The starting design was a helical minibinder of 92 residues, modelled against a loop-rich surface of a peptide-methionine (R)-S-oxide reductase from the bacterial candidate phyla.

Target sequence: MASDEWKNKLTPEQYRVLREGGTDAPFLGKFVDHHEDGTYNCAACGKPLFDSGTKFESHSGWPSFYDVLSKGNVELKTDSSHGMTRTEVVCANCGGHLGHVFDDGPSDKTGLRYCVNSTSLDFKKR

Starting binder sequence: MELSPKLQELLDEFVSIYLEYMKIAFKAEKGEGLSEDDKKKAKELSEKMEKVIDEFMDELDVEPEYRVPARRYISFWFYESAFQALEEILNQ

The binder's first helix lay along the target loop A25 to L28, and E50 on its second helix formed a salt bridge with target R16. Its third helix ran from target E20 across to W62, R86 and F102. All structures and outcomes were computed rather than measured, with each effect judged by comparing predicted interfaces.

The first variant, Y79W, changed a third-helix tyrosine that rested against target T23, A25, P26 and W62. Adding this edit was predicted to make binding much weaker. The tryptophan kept those neighbours and reached target D24, but contacts shifted elsewhere: binder Y18 left target P26, and binder R71 and R72 lost hydrogen bonds. The larger ring probably fitted only by disturbing the binder's seating.

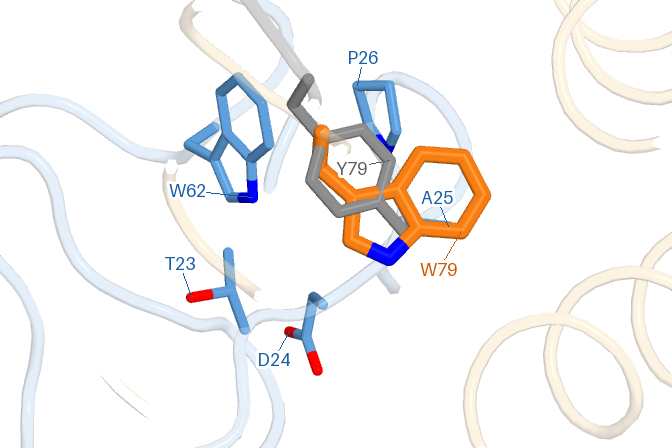
Y79W beside target T23, D24, A25, P26 and W62, with the old side chain gray, the new one orange and the target's residues blue. The close-ups each come from a single predicted structure, whose polar contacts are dashed; the description keeps to bonds found in a majority of the models.

F76R replaced a third-helix phenylalanine touching target M84, R86 and F102. Taken on its own, it appeared to disfavor binding in the model. The arginine met target R86, H100 and F102, and binder E80 gained a salt bridge with R86. Placing a positive charge near target R86 and R113 may have cost more than that bridge returned.

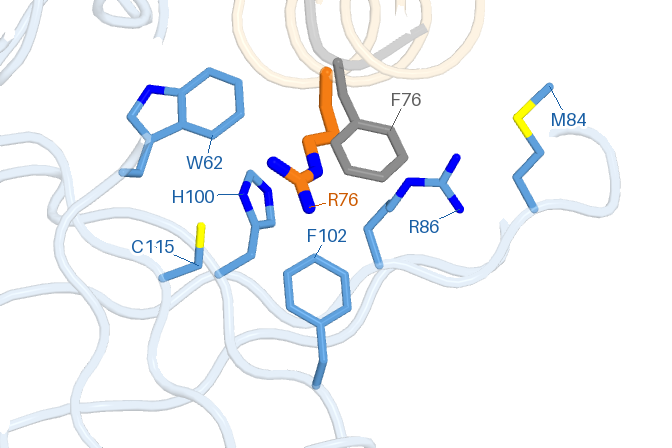
F76R among target M84, R86, H100 and F102.

A25L enlarged a first-helix alanine that sat against target L28. Predicted binding was far down from the starting design. The binder could no longer be placed reliably, so there were no new contacts to read, but the spot may have room only for a small side chain.

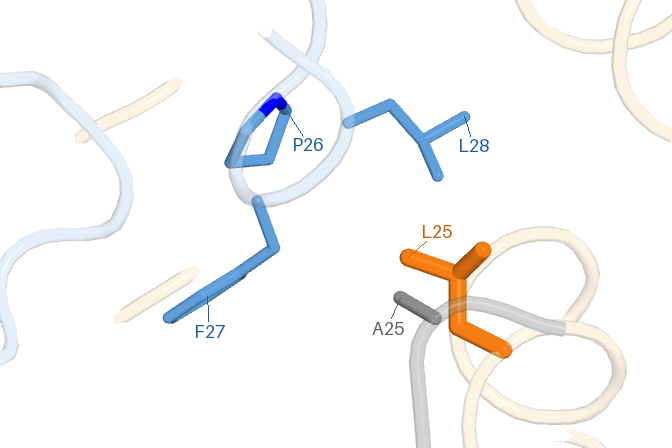
A25L beside target P26, F27 and L28.

Y18S removed a first-helix ring that leaned on target P26. In a word, the prediction was worse, and by a wide margin. Again no dependable binding arrangement emerged. Aromatic rings stack well against proline, and serine probably could not supply that surface.

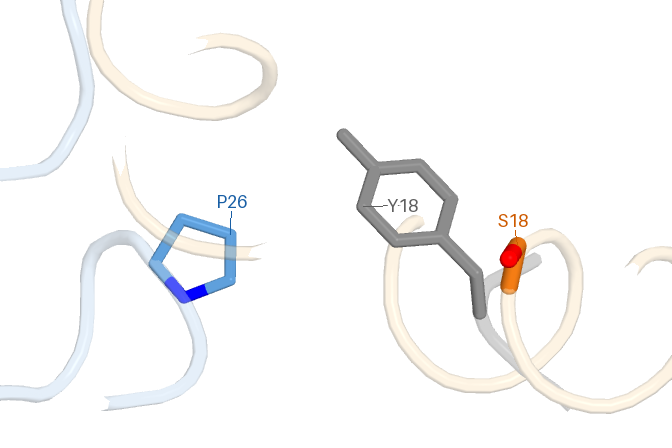
Y18S near target P26, with the variant laid onto the earlier design's pose.

E29M changed a first-helix glutamate that had no lasting contact with the target. After this edit the binder was expected to bind more tightly, and the variant became the best design so far. The methionine reached target F27, plausibly extending the hydrophobic contact along the loop. Farther away, binder D54 gained a salt bridge with target R16 and binder Y73 met target H82, although binder R71 also came near the like-charged R16.

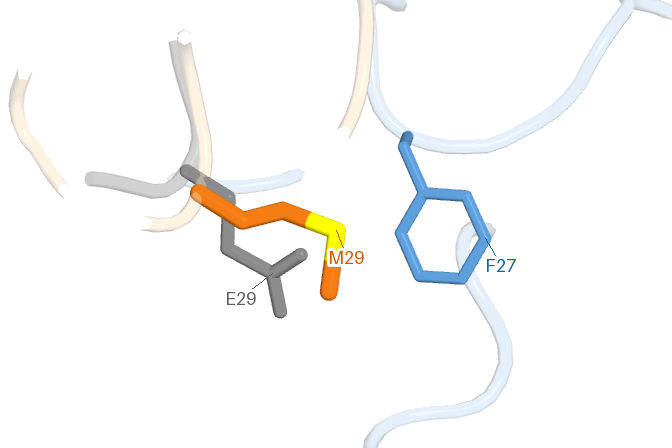
E29M beside target F27.

With E29M carried forward, R72K altered a third-helix arginine that formed a salt bridge with target E88 and hydrogen bonds with target H97 and, backbone to backbone, G21. Binding rose, per the model, making E29M/R72K the best design so far. Lysine kept the salt bridge and touched G21 and H97 without those hydrogen bonds, while binder E50 gained a backbone hydrogen bond to target R16. The slimmer positive group may simply have fitted better.

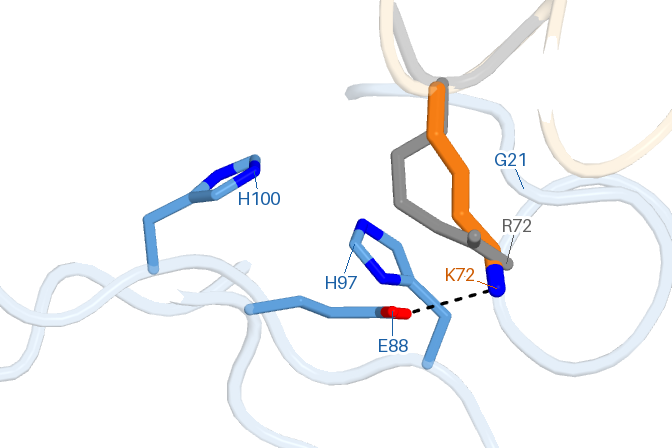
R72K among target G21, E88, H97 and H100.

F76R was then made on E29M/R72K, where the phenylalanine touched target R86 and F102. Adding it here was predicted to make little difference, and it was not kept. The arginine again reached target H100 and sat near R86, which again paired with binder E80. Target R113 was not close this time, which might explain the milder result.

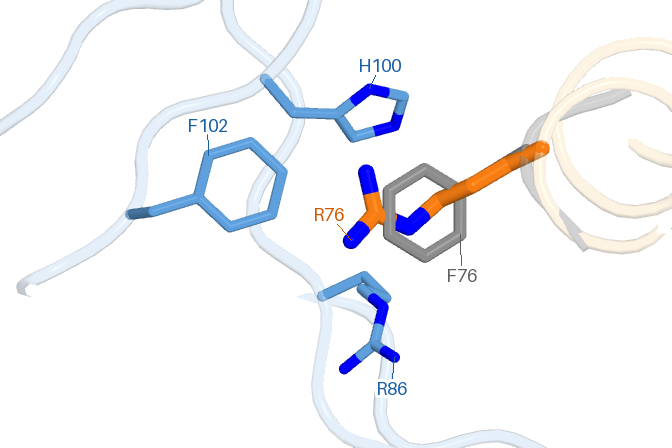
F76R beside target R86, H100 and F102.

S46I replaced a second-helix serine that only grazed target A25. By itself, the edit strongly disfavored modelled binding. Isoleucine made fuller contact with that alanine, but binder Y73 lost target M84 and binder E50 lost its backbone hydrogen bond. The branched side chain may have wedged the surfaces apart.

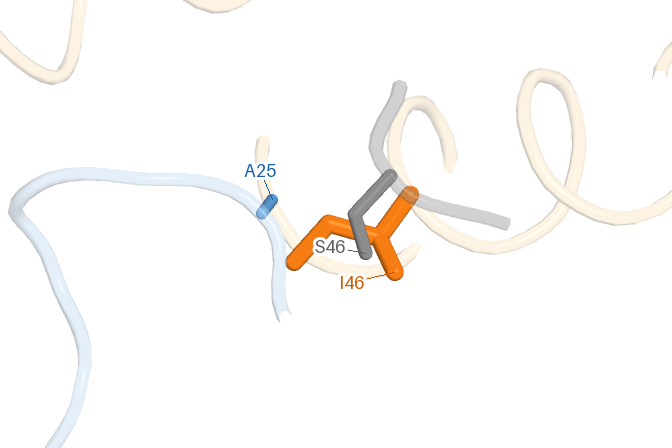
S46I beside target A25.

M22K put a charge where a first-helix methionine lay against target F27. Computed binding was sharply down against the best design so far. Lysine still touched F27, but its charged tip probably suited this nonpolar patch less well than methionine's sulfur and methyl group.

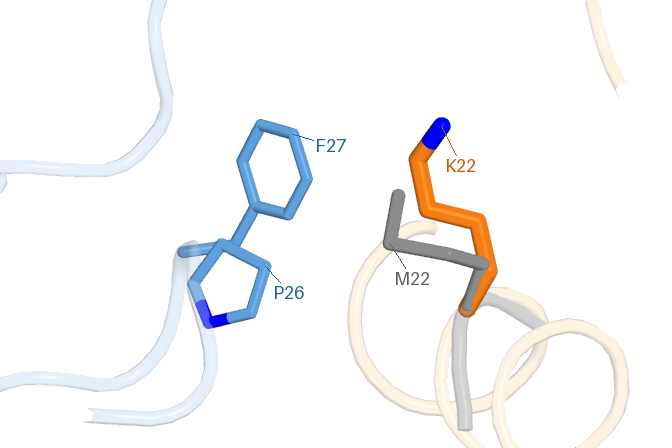
M22K beside target P26 and F27.

Y18T returned to the binder tyrosine that covered target P26. The one-word summary of this prediction was worse. Threonine made no consistent target contact, and binder D54 lost its salt bridge, while binder F83 met target P26, F27 and W62. As with serine, the missing ring was the likely cause, though F83 may have partly stood in for it.

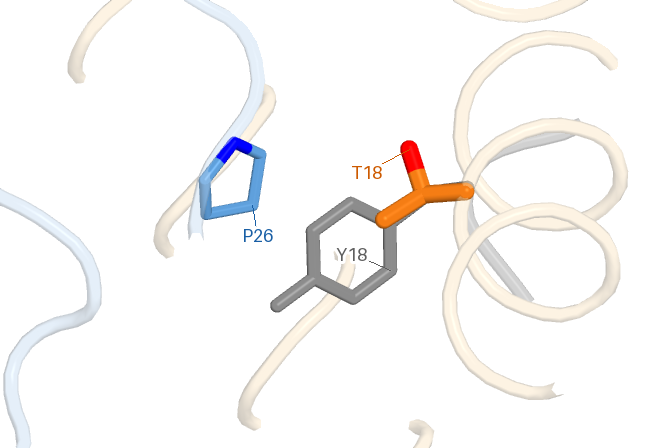
Y18T near target P26.

L34F changed a binder loop leucine adjoining target L28. Afterwards the binder was expected to bind much as before, so leucine stayed. Phenylalanine kept the L28 contact, suggesting some room here for different hydrophobic shapes. Binder E50's backbone hydrogen bond and D54's salt bridge to target R16 both disappeared, so neither seemed essential.

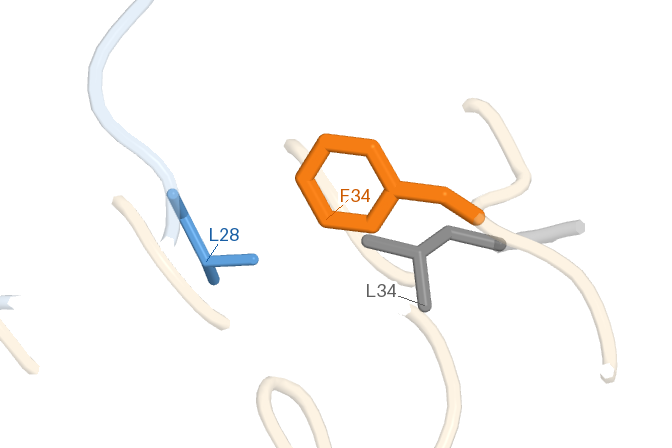
L34F beside target L28.

Y73I replaced a third-helix tyrosine that contacted target H82, M84 and R86. Binding held steady in the model, and the edit was not carried forward. Isoleucine merely brushed target D79, S81 and R86, implying that the tyrosine's contacts had contributed little.

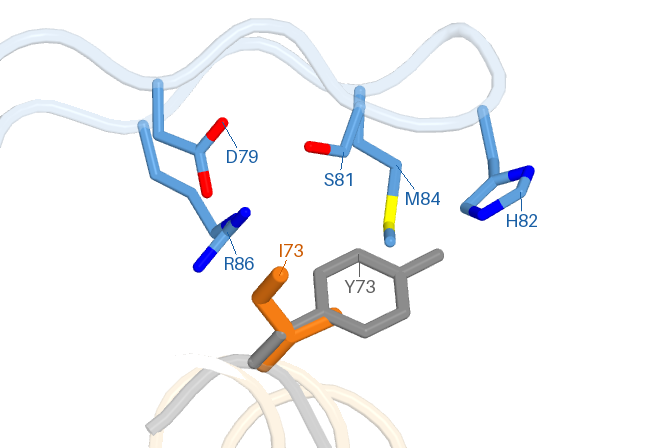
Y73I near target D79, S81, H82, M84 and R86.

M22L exchanged the binder methionine against target F27 for another hydrophobic residue. Adding it was predicted to weaken binding greatly. Leucine still met F27, but binder L34 lost target L28 and binder Y73 lost target H82, despite new hydrogen bonds from the third helix. Together with M22K, this suggested that the position needed a side chain both nonpolar and unbranched.

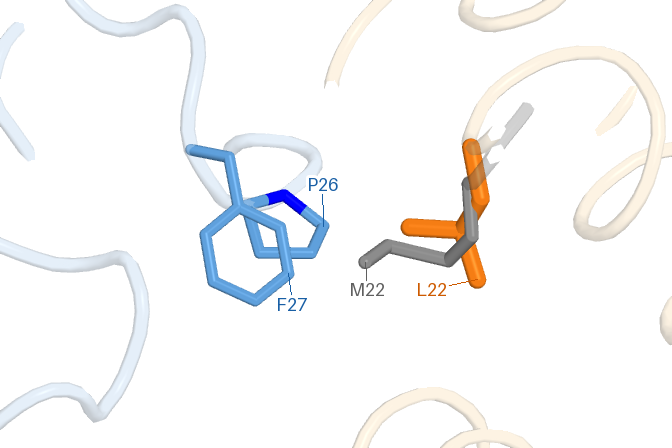
M22L beside target P26 and F27.

Y73L revisited the binder tyrosine next to target H82, M84 and R86. Taken alone, it appeared neutral for predicted binding and was left behind. Leucine settled against target S81 and R86, a further sign that this position did not depend on a ring.

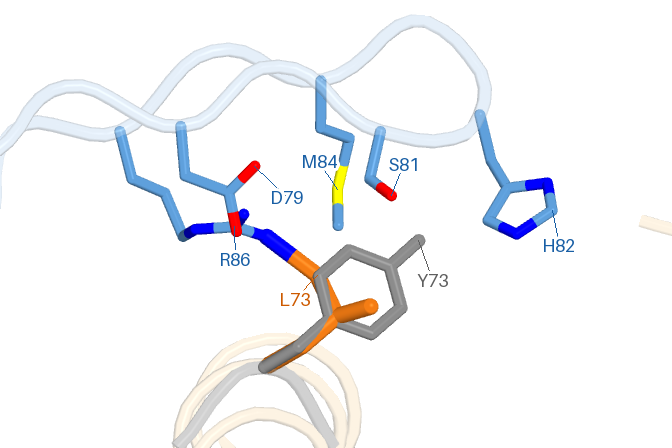
Y73L near target D79, S81, H82, M84 and R86.

V68P altered a binder valine touching target E20. Modelled binding was flat against the best design so far, and valine remained. Proline preserved the contact, and was probably tolerated because it sat near the start of the third helix, where its lack of a backbone NH matters little.

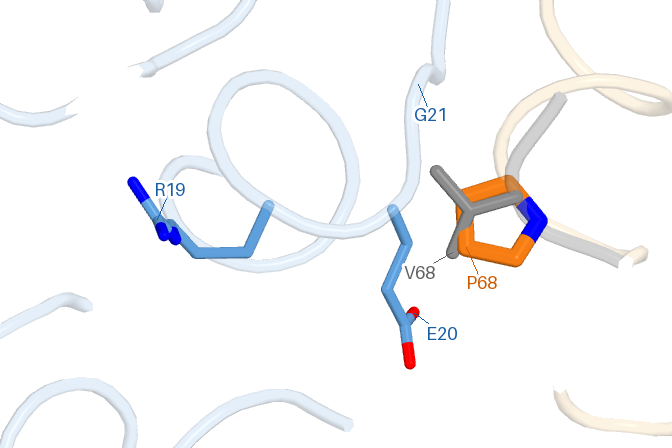
V68P beside target R19, E20 and G21.

Y79R replaced the binder ring nestled among target T23, A25, P26 and W62. Put briefly, the prediction was far worse. Arginine retained only T23, and the binder's salt bridges to target R16 were lost. A flexible, charged chain apparently could not fill a site that suited tyrosine's size and flat face.

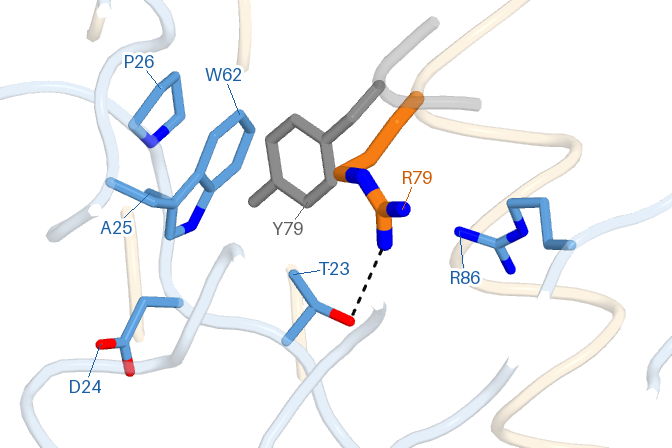
Y79R among target T23, A25, P26 and W62.

Y21N changed a first-helix tyrosine that spanned target A25, P26 and L28 and hydrogen-bonded to the P26 backbone. After this edit, the binder was expected to bind far more loosely. Asparagine scarcely reached those residues, the hydrogen bond vanished, and binder L34 parted from target L28. The side chain was presumably too short.

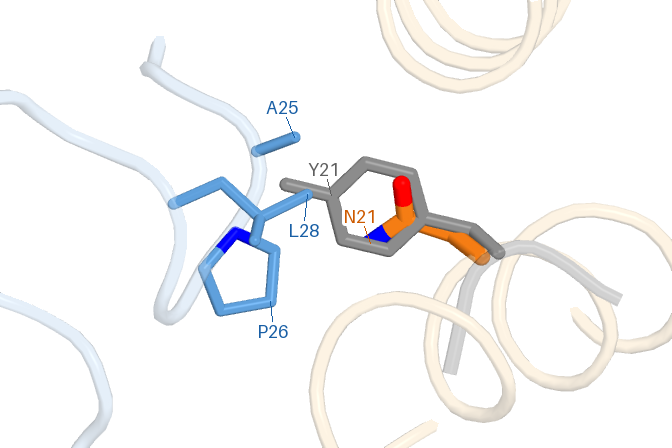
Y21N beside target A25, P26 and L28.

Y21L put a hydrophobic residue in place of that same tyrosine on the target loop. Binding dropped steeply, according to the model. Leucine touched target A25 and L28 but lost P26 and the hydrogen bond, and binder L34 again left L28. Both replacements pointed to a need for tyrosine's combination of reach, ring and hydroxyl.

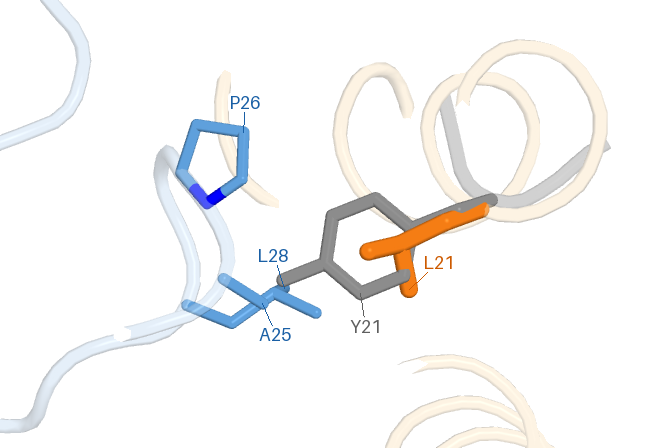
Y21L beside target A25, P26 and L28.

The best design overall carried E29M/R72K. Its interface was confidently modelled, and its predicted binding was far better than that of the starting design.

Final binder sequence: MELSPKLQELLDEFVSIYLEYMKIAFKAMKGEGLSEDDKKKAKELSEKMEKVIDEFMDELDVEPEYRVPARKYISFWFYESAFQALEEILNQ

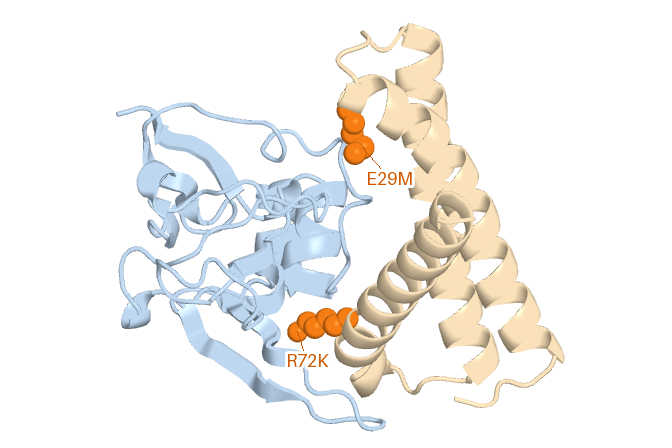
The whole final complex, with the target pale blue, the binder pale orange and the side chains of binder M29 and K72 as orange spheres.

For this target, the predictions favored a binder closely fitted to the loop from A25 to L28. Binder tyrosines 18, 21 and 79 carried the interface around target P26, with Y21 also bonding to its backbone. Target F27 was best served by flexible, nonpolar methionines at binder positions 22 and 29, and target L28 by a small alanine at 25, with leucine or phenylalanine at 34. On the third helix, lysine at 72 was preferred to arginine opposite target E88, and phenylalanine at 76 was safer than a positive charge near target R86. Binder positions 68 and 73 tolerated the replacements tried, without gain. The edits to avoid were those that shrank, enlarged or charged the key tyrosines, put charge or branching at 22, or added bulk at 25 or 46.